User: How does a small binder cover a site that mixes greasy helical surfaces, an exposed strand edge and charged loops? The target is an IS200/IS605 family transposase from Bacteroidota, and the design is a 77-residue minibinder.

Target: MANTYHQLYIQAVFAVKYRRAVLKKEWRPQLLAVIGNLINESNCKTIIVNGVEDHVHCFFGLRPVVAISDLMKSVKAKSSKYINDHALTPQRFEWQTGYGVFSYRQRDVDMIFKYIQNQEAHHRKESFKEEYLKCLKEFQIDYDEQYIFNELE

Starting binder: DNEELLESVILALLTALDMYEANGGVIPEMVFVSDDEDDPDFEPVRVRLGGDDISEEEFRARLREAFQRLLAQLAAR

In silico complex, binder last:
């Protein structure tokens, strides 16, 4: 049972609303531990949780009976409640709508663990506008669709 | 909202590229981005990358297709 259910390895990534850099180093480790415990309490097995000032990476083994959407709703709701109950931010804290998920094979686990472990070293100081323009360039998207630019304002 | 969803997809796609570049070409089997509230008008972005031998060119092409699908979805809303 355990070996079959631990062959599905998931990284989840989610950000603070509007990419605000409010996850301060002084309390971030406690938040990351809370998130790890929430994942464990949901019948998954936390491998590592790390983050930077504006987003979090979670890496865990997913049991097949757990729907990722249910897990993410629970983790995001309860971790935001933790932040708000402890008044860790100057205004009411919210996570950004949405989350990204990546699945991996067991053979990749050690490499993904190291990537997440070193997340502060990988973090670049780029604004959302810079990231958006990078995606347009990297993926060779037709720029004539300027309506997207207006929605970002 | 559309801005938040766009930001979440961009973070996910750039993370996929960063992991590939930082980890000697590790490609996830799947990437998807979903909203939190099961909005019936939002179709989660889903990219299947599984396949033991996809090239870097094919990897980037699949991420581009996912981003284009998102942009088309947001434009239709």
């Amino acid at each position: 049972m355990a070996n079959t259910y631990h062959q599905l390895y998931i990284q989840a990534v989610f950000a603070v609303k509007y990419r605000r850099a409010v996850l301060k180093k002084e309390w971030r480790p406690q938040l990351l531990a809370v998130i790890g415990n929430l994942i464990n309490e949901s019948n998954c097995k936390t491998i590592i949780v790390n983050g930077v000032e504006d987003h979090v990476h979670c890496f865990f083994g997913l049991r097949p009976v757990v729907a990722i959407s249910d897990l993410m709703k629970s983790v995001k709701a309860k971790s935001s409640k933790y932040i708000n109950d402890h008044a860790l931010t100057p205004q009411r804290f919210e996570w950004q709508t949405g989350y990204g998920v990546f699945s991996y094979r067991q053979r990749d686990v050690d490499m993904i663990f190291k990537y997440i472990q070193n997340q502060e070293a990988h973090h670049r100081k780029e604004s959302f506008k810079e990231e958006y323009l990078k995606c347009l360039k990297e993926f060779q998207i037709d720029y004539d669709e300027q309506y997207i630019f207006n929605e970002l304002e | 909202d559309n801005e938040e969803l766009l930001e979440s997809v961009i973070l996910a796609l750039l993370t996929a590229l960063d992991m590939y570049e930082a980890n000697g070409g590790v490609i996830p089997e799947m990437v998807f981005v979903s909203d939190d509230e099961d909005d019936p008008d939002f179709e989660p972005v889903r990219v299947r990358l599984g396949g033991d031998d996809i090239s870097e060119e094919e990897f980037r092409a699949r991420l581009r297709e996912a981003f284009q699908r998102l942009l088309a979805q947001l434009a239709a809303r």

Reply: It has to bury nonpolar surface while finding partners for polar groups that lose their water. The structures and binding effects here are all model predictions, so experiments might show something different. Each variant is compared with the parent sequence, the best design so far, and only improvements carry forward.

User: Binder Glu7 hydrogen-bonds to target Gln96 and touches Phe128. Give me a call on E7D: keep, cut or indifferent?

Reply: Indifferent; predicted binding is flat. Asp7 retains those contacts and gains a salt bridge to target Arg19, but repulsion from target Glu131 may offset it.

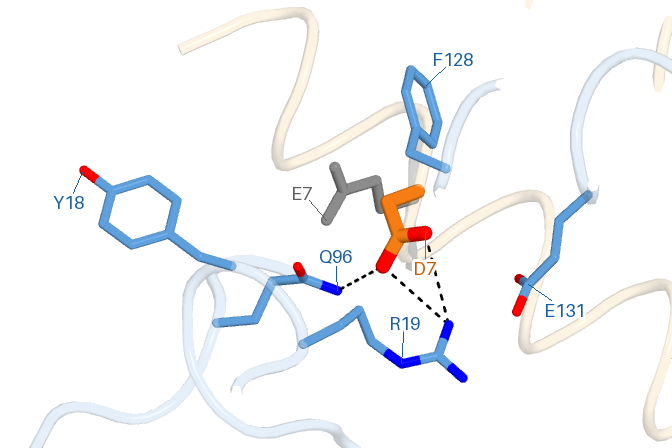
E7D, with the old side chain gray, the new one orange, and target Arg19, Gln96, Phe128 and Glu131 blue. Each close-up shows one of several predicted models, with close polar atoms joined by dashes; the description keeps to bonds found in a majority of the models.

User: Arg64, in the binder's second helix, rests against target Phe139. Does R64K do anything to binding?

Reply: Yes, it strengthens predicted binding and joins the parent sequence. Lys64 still touches target Phe139 and adds a hydrogen bond to its backbone, which plausibly explains the gain.

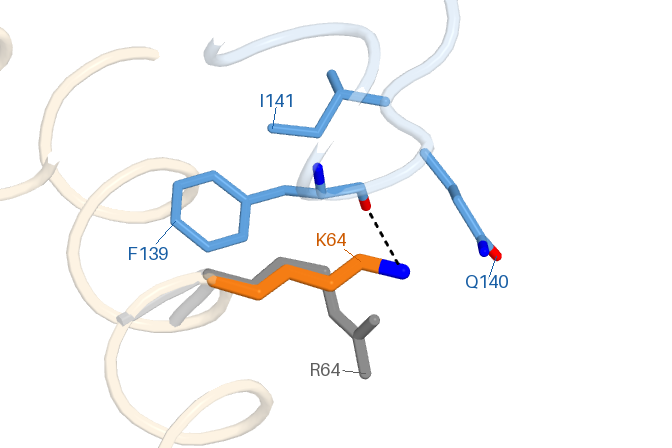
R64K beside target Phe139, Gln140 and Ile141.

User: Ile10, in the binder's first helix, sits among target Phe128, Glu131, Tyr132 and Cys135. Does I10V improve or worsen binding?

Reply: It worsens predicted binding greatly. Val10 has the same neighbors but is a carbon smaller, so it probably underfills this largely nonpolar pocket.

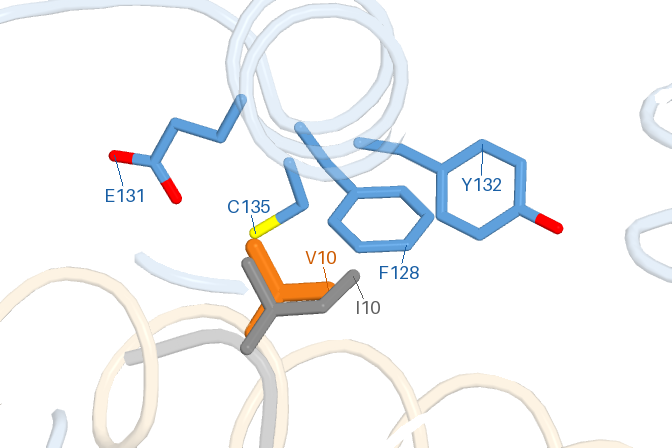
I10V among target Phe128, Glu131, Tyr132 and Cys135.

User: Binder loop residue Asp36 forms a salt bridge with target Lys76, touches Thr97 and hydrogen-bonds to the Gly98 backbone. Is D36N enhancing, neutral or detrimental?

Reply: Strongly detrimental to predicted affinity. Asn36 keeps only the contact with target Thr97. Removing the charge likely undoes an anchor, and a new salt bridge from binder Glu37 to target Lys73 does not make up for it.

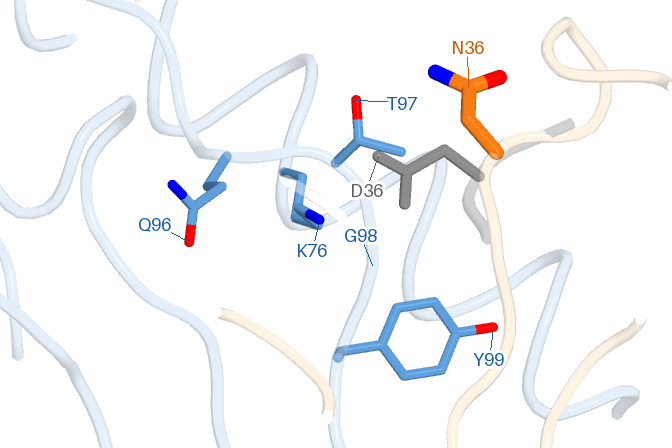
D36N near target Lys76, Thr97 and Gly98.

User: Asp18, in the binder's first helix, hydrogen-bonds to target Tyr115. Is the binder worse after D18E than the parent sequence?

Reply: Yes, it is predicted to bind worse. Glu18 keeps that bond, so its own contacts don't explain the drop. The loss of a salt bridge between binder Glu29 and target Arg105 may contribute.

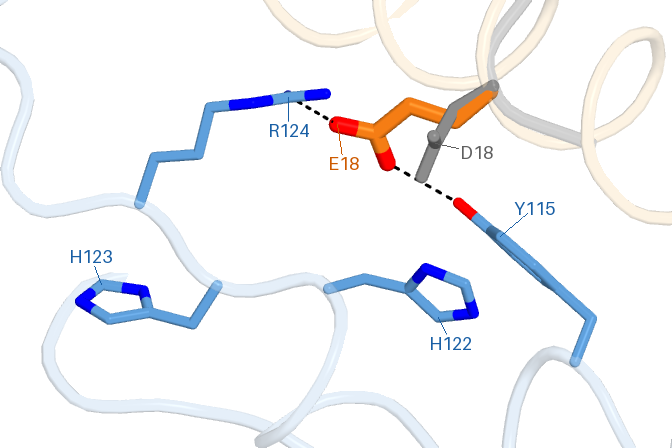
D18E beside target Tyr115 and His122.

User: Pro28, in the binder's strand, lies against target Phe102 and Tyr104. Does the P28L variant hold on more tightly?

Reply: Seemingly yes; predicted binding improves, and P28L joins R64K in the parent sequence. Leu28 touches target Ser103, Tyr104 and Arg105, and its backbone hydrogen-bonds to that of Ser103. Proline lacks a backbone NH, so replacing it probably helps the strands pair.

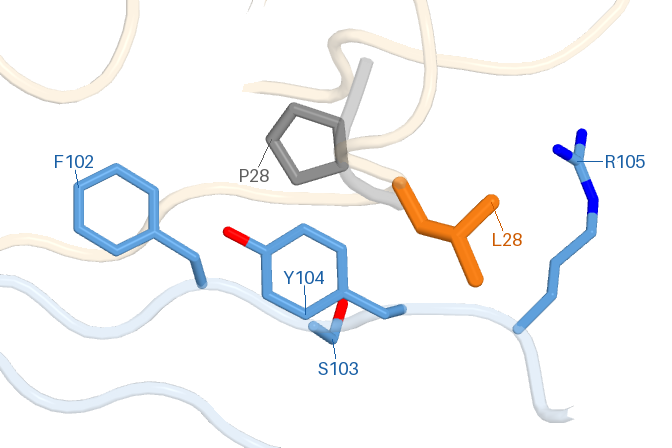
P28L alongside target Phe102, Ser103, Tyr104 and Arg105.

User: Binder loop residue Ile27 now contacts target Phe102 and Tyr104. What is the call on I27F: keep, cut or indifferent?

Reply: Cut; computed binding worsens. Phe27 meets the same rings, but binder Met19 and Val26 lose touch with target Ile112. The bulkier side chain may disturb the surrounding fit.

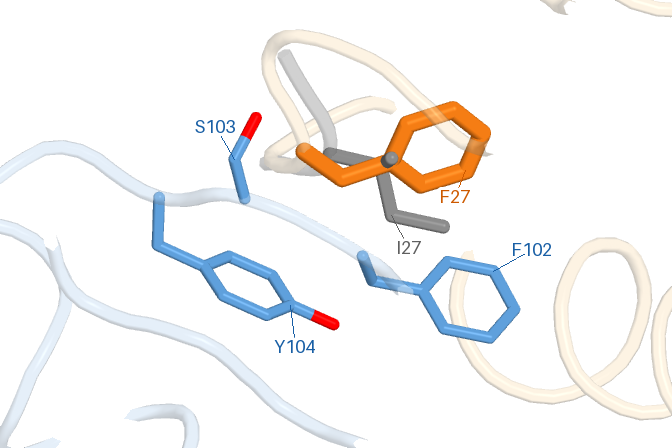
I27F beside target Phe102 and Tyr104.

User: Binder Glu29 hydrogen-bonds to target Ser103 through its backbone. Does E29G affect binding at all?

Reply: Not really; the prediction is neutral. Gly29 makes the same bonds, suggesting that this strand position can do without a side chain.

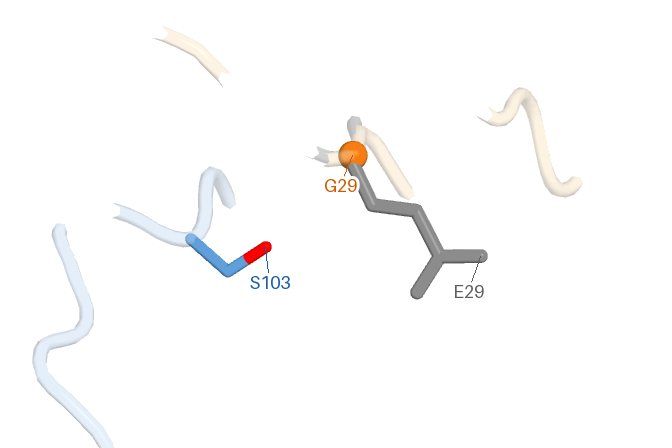
E29G next to target Ser103.

User: Binder loop residue Asp38 has no lasting contact with the target. Can you tell me whether D38N improves or worsens binding?

Reply: Neither, as modelled. Asn38 also finds no regular partner, so this charge appears to matter little to the interface.

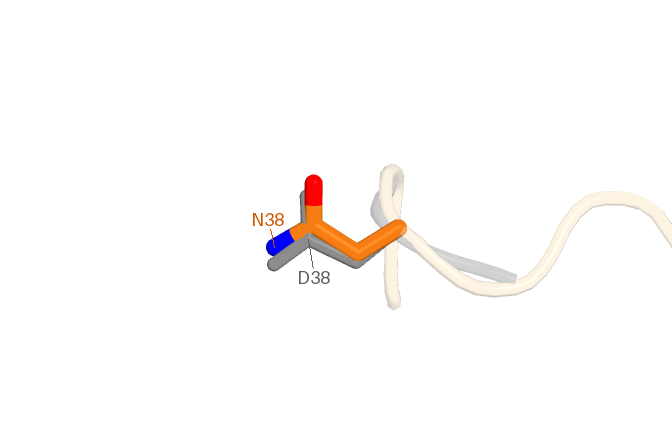
D38N, with no target residue close enough to draw.

User: Glu4, in the binder's first helix, pairs with target Lys17, hydrogen-bonds to Thr97 and touches Tyr18 and Gln96. How would you classify E4D?

Reply: Neutral for predicted affinity. The shorter Asp4 gives up target Tyr18 and Thr97 but keeps the Lys17 salt bridge and Gln96 contact. The extra reach seems dispensable.

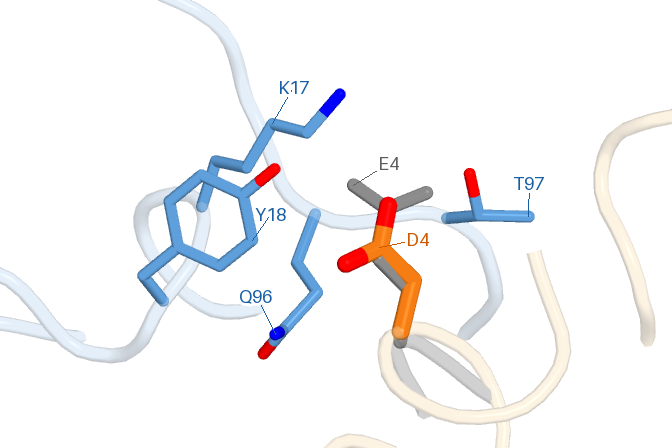
E4D near target Lys17, Tyr18, Gln96 and Thr97.

User: Binder Leu28 lies along target Ser103, Tyr104 and Arg105. Does L28K make a worse binder than the parent sequence?

Reply: No, it is expected to bind about the same. Lys28 preserves those contacts and the backbone bond, supporting the idea that strand pairing matters more here than leucine itself.

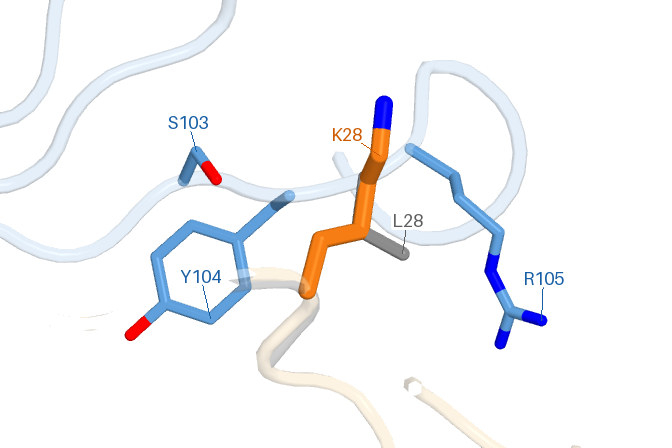
L28K alongside target Ser103, Tyr104 and Arg105.

User: In the current parent sequence, it is binder loop residue Asp35 that pairs with target Lys76 and hydrogen-bonds to the Gly98 backbone, while touching Tyr99. Does the D35I variant grip more tightly?

Reply: Seemingly not; its predicted grip loosens sharply. Ile35 touches target Thr97, Gly98 and Tyr99 but loses the salt bridge and hydrogen bond. As with D36N, the likely cause is removal of the carboxylate facing target Lys76.

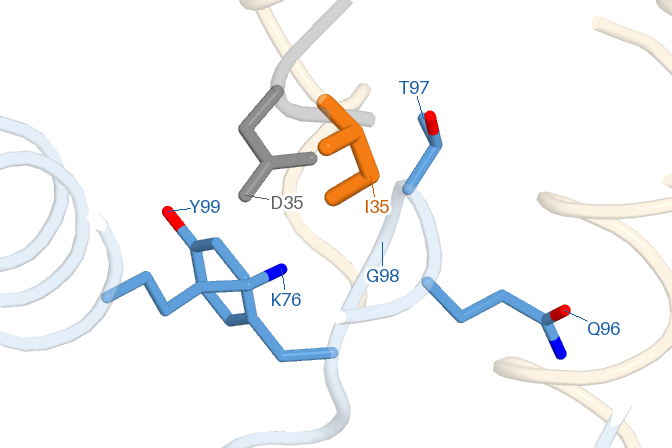
D35I near target Lys76, Thr97, Gly98 and Tyr99.

User: Binder strand residue Val31 pairs backbone to backbone with target Val101. Is V31L a keep, a cut or indifferent?

Reply: Indifferent; modelled binding stays level. Leu31 retains the hydrogen bond, which presumably depends little on the side chain.

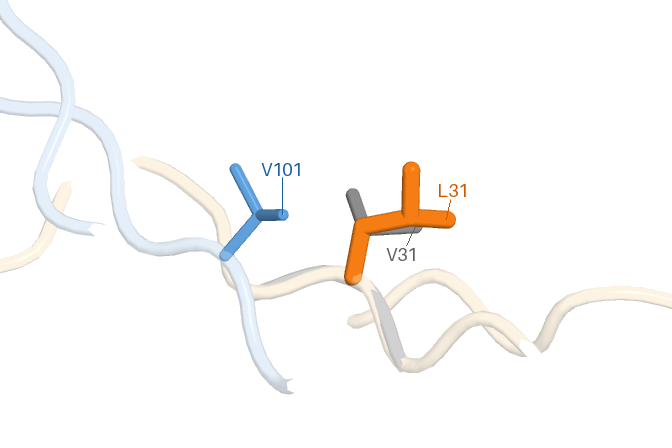
V31L next to target Val101.

User: Back to binder Glu4, which meets target Lys17, Tyr18, Gln96 and Thr97. Does E4Q change binding?

Reply: Not really; it is predicted to be neutral. Gln4 loses the salt bridge but keeps these neighbors, bonding to the backbone of target Thr97. The charge seems optional too.

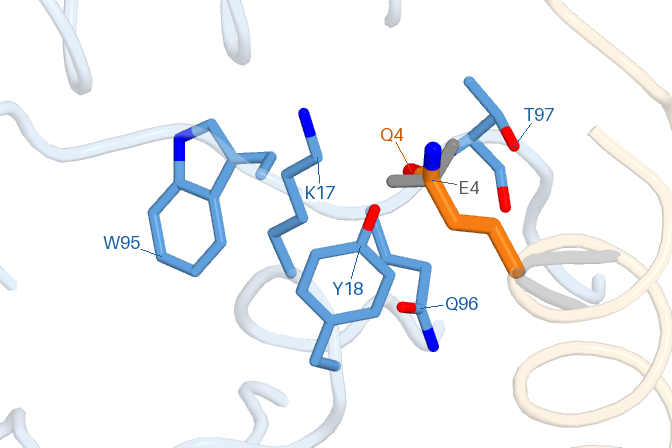
E4Q near target Lys17, Tyr18, Gln96 and Thr97.

User: Binder strand residue Met30 leans on target Phe102. Does M30I help or hurt binding?

Reply: Neither, in the prediction. Ile30 touches the same ring, so either nonpolar side chain appears adequate.

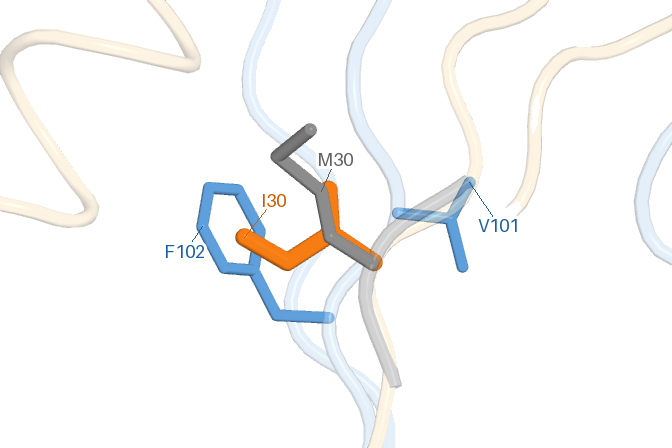
M30I beside target Val101 and Phe102.

User: Glu3, near the binder's N-terminus, has no consistent target partner in the parent sequence. Is E3R enhancing, neutral or detrimental?

Reply: Neutral for computed affinity. Arg3 only grazes target Leu152, probably too peripheral a contact for the charge reversal to matter.

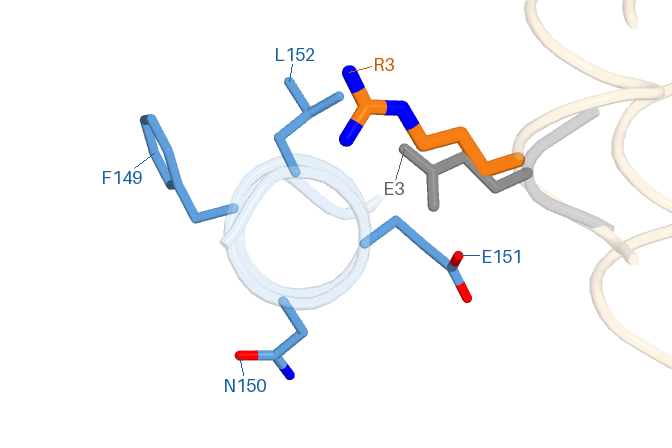
E3R near target Glu151 and Leu152.

User: Leu6, in the binder's first helix, contacts target Phe128 and Tyr132. Is binding worse after L6F?

Reply: No, it is predicted to be about the same. Phe6 meets the same aromatic residues, which seem to accommodate a ring without rewarding it.

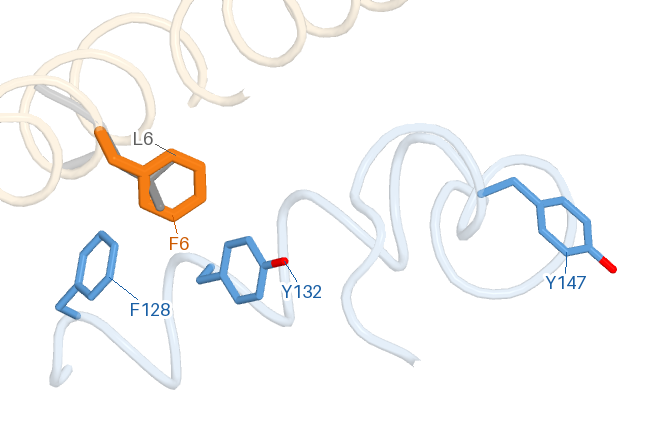
L6F beside target Phe128, Tyr132 and Tyr147.

User: Binder Thr15, in that same helix, touches target Phe102. Does the T15M variant hold the target more tightly?

Reply: Seemingly not; its modelled grip stays similar. Met15 still contacts target Phe102, and its extra length apparently finds no new partner.

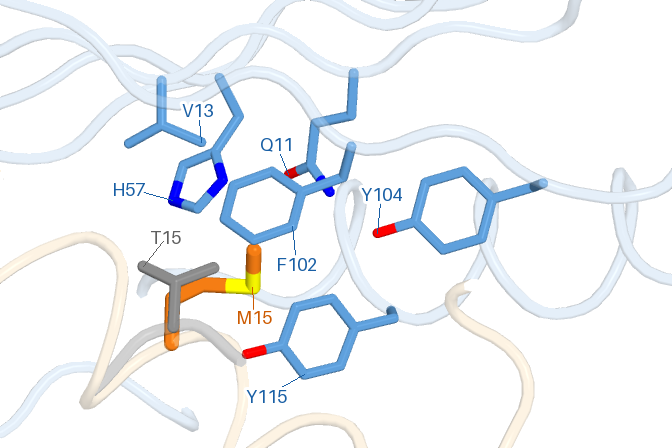
T15M near target Val13, His57, Phe102 and Tyr104.

User: Which design is best overall?

Reply: The one carrying R64K and P28L, which is predicted to bind far better than the starting binder.

Final binder: DNEELLESVILALLTALDMYEANGGVILEMVFVSDDEDDPDFEPVRVRLGGDDISEEEFRARLKEAFQRLLAQLAAR

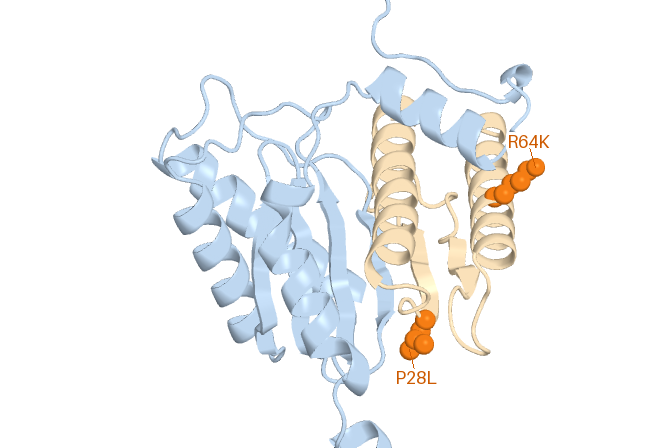
The final complex, with the target pale blue, the binder pale orange, and the P28L and R64K side chains as orange spheres.

User: What does this target want from a binder?

Reply: The predictions favor a helix that fills the pocket around target Phe128, Tyr132 and Cys135 with binder Ile10, and a strand that pairs with the target from Tyr99 to Ser103. Binder position 28 does better with a backbone NH, whether from leucine or lysine. The following loop should offer target Lys76 a carboxylate, supplied by binder Asp35 or Asp36 depending on the modelled arrangement.

They also favor binder Lys64 at the backbone of target Phe139, binder Asp18 at target Tyr115, and binder Ile27 against target Phe102 and Tyr104. Binder positions 3, 4, 6, 7, 15, 29, 30, 31 and 38 tolerate the mutations tried. The predictions argue against lengthening binder Asp18 or putting a ring at position 27, and most strongly against shrinking Ile10 or removing the charge from Asp35 or Asp36.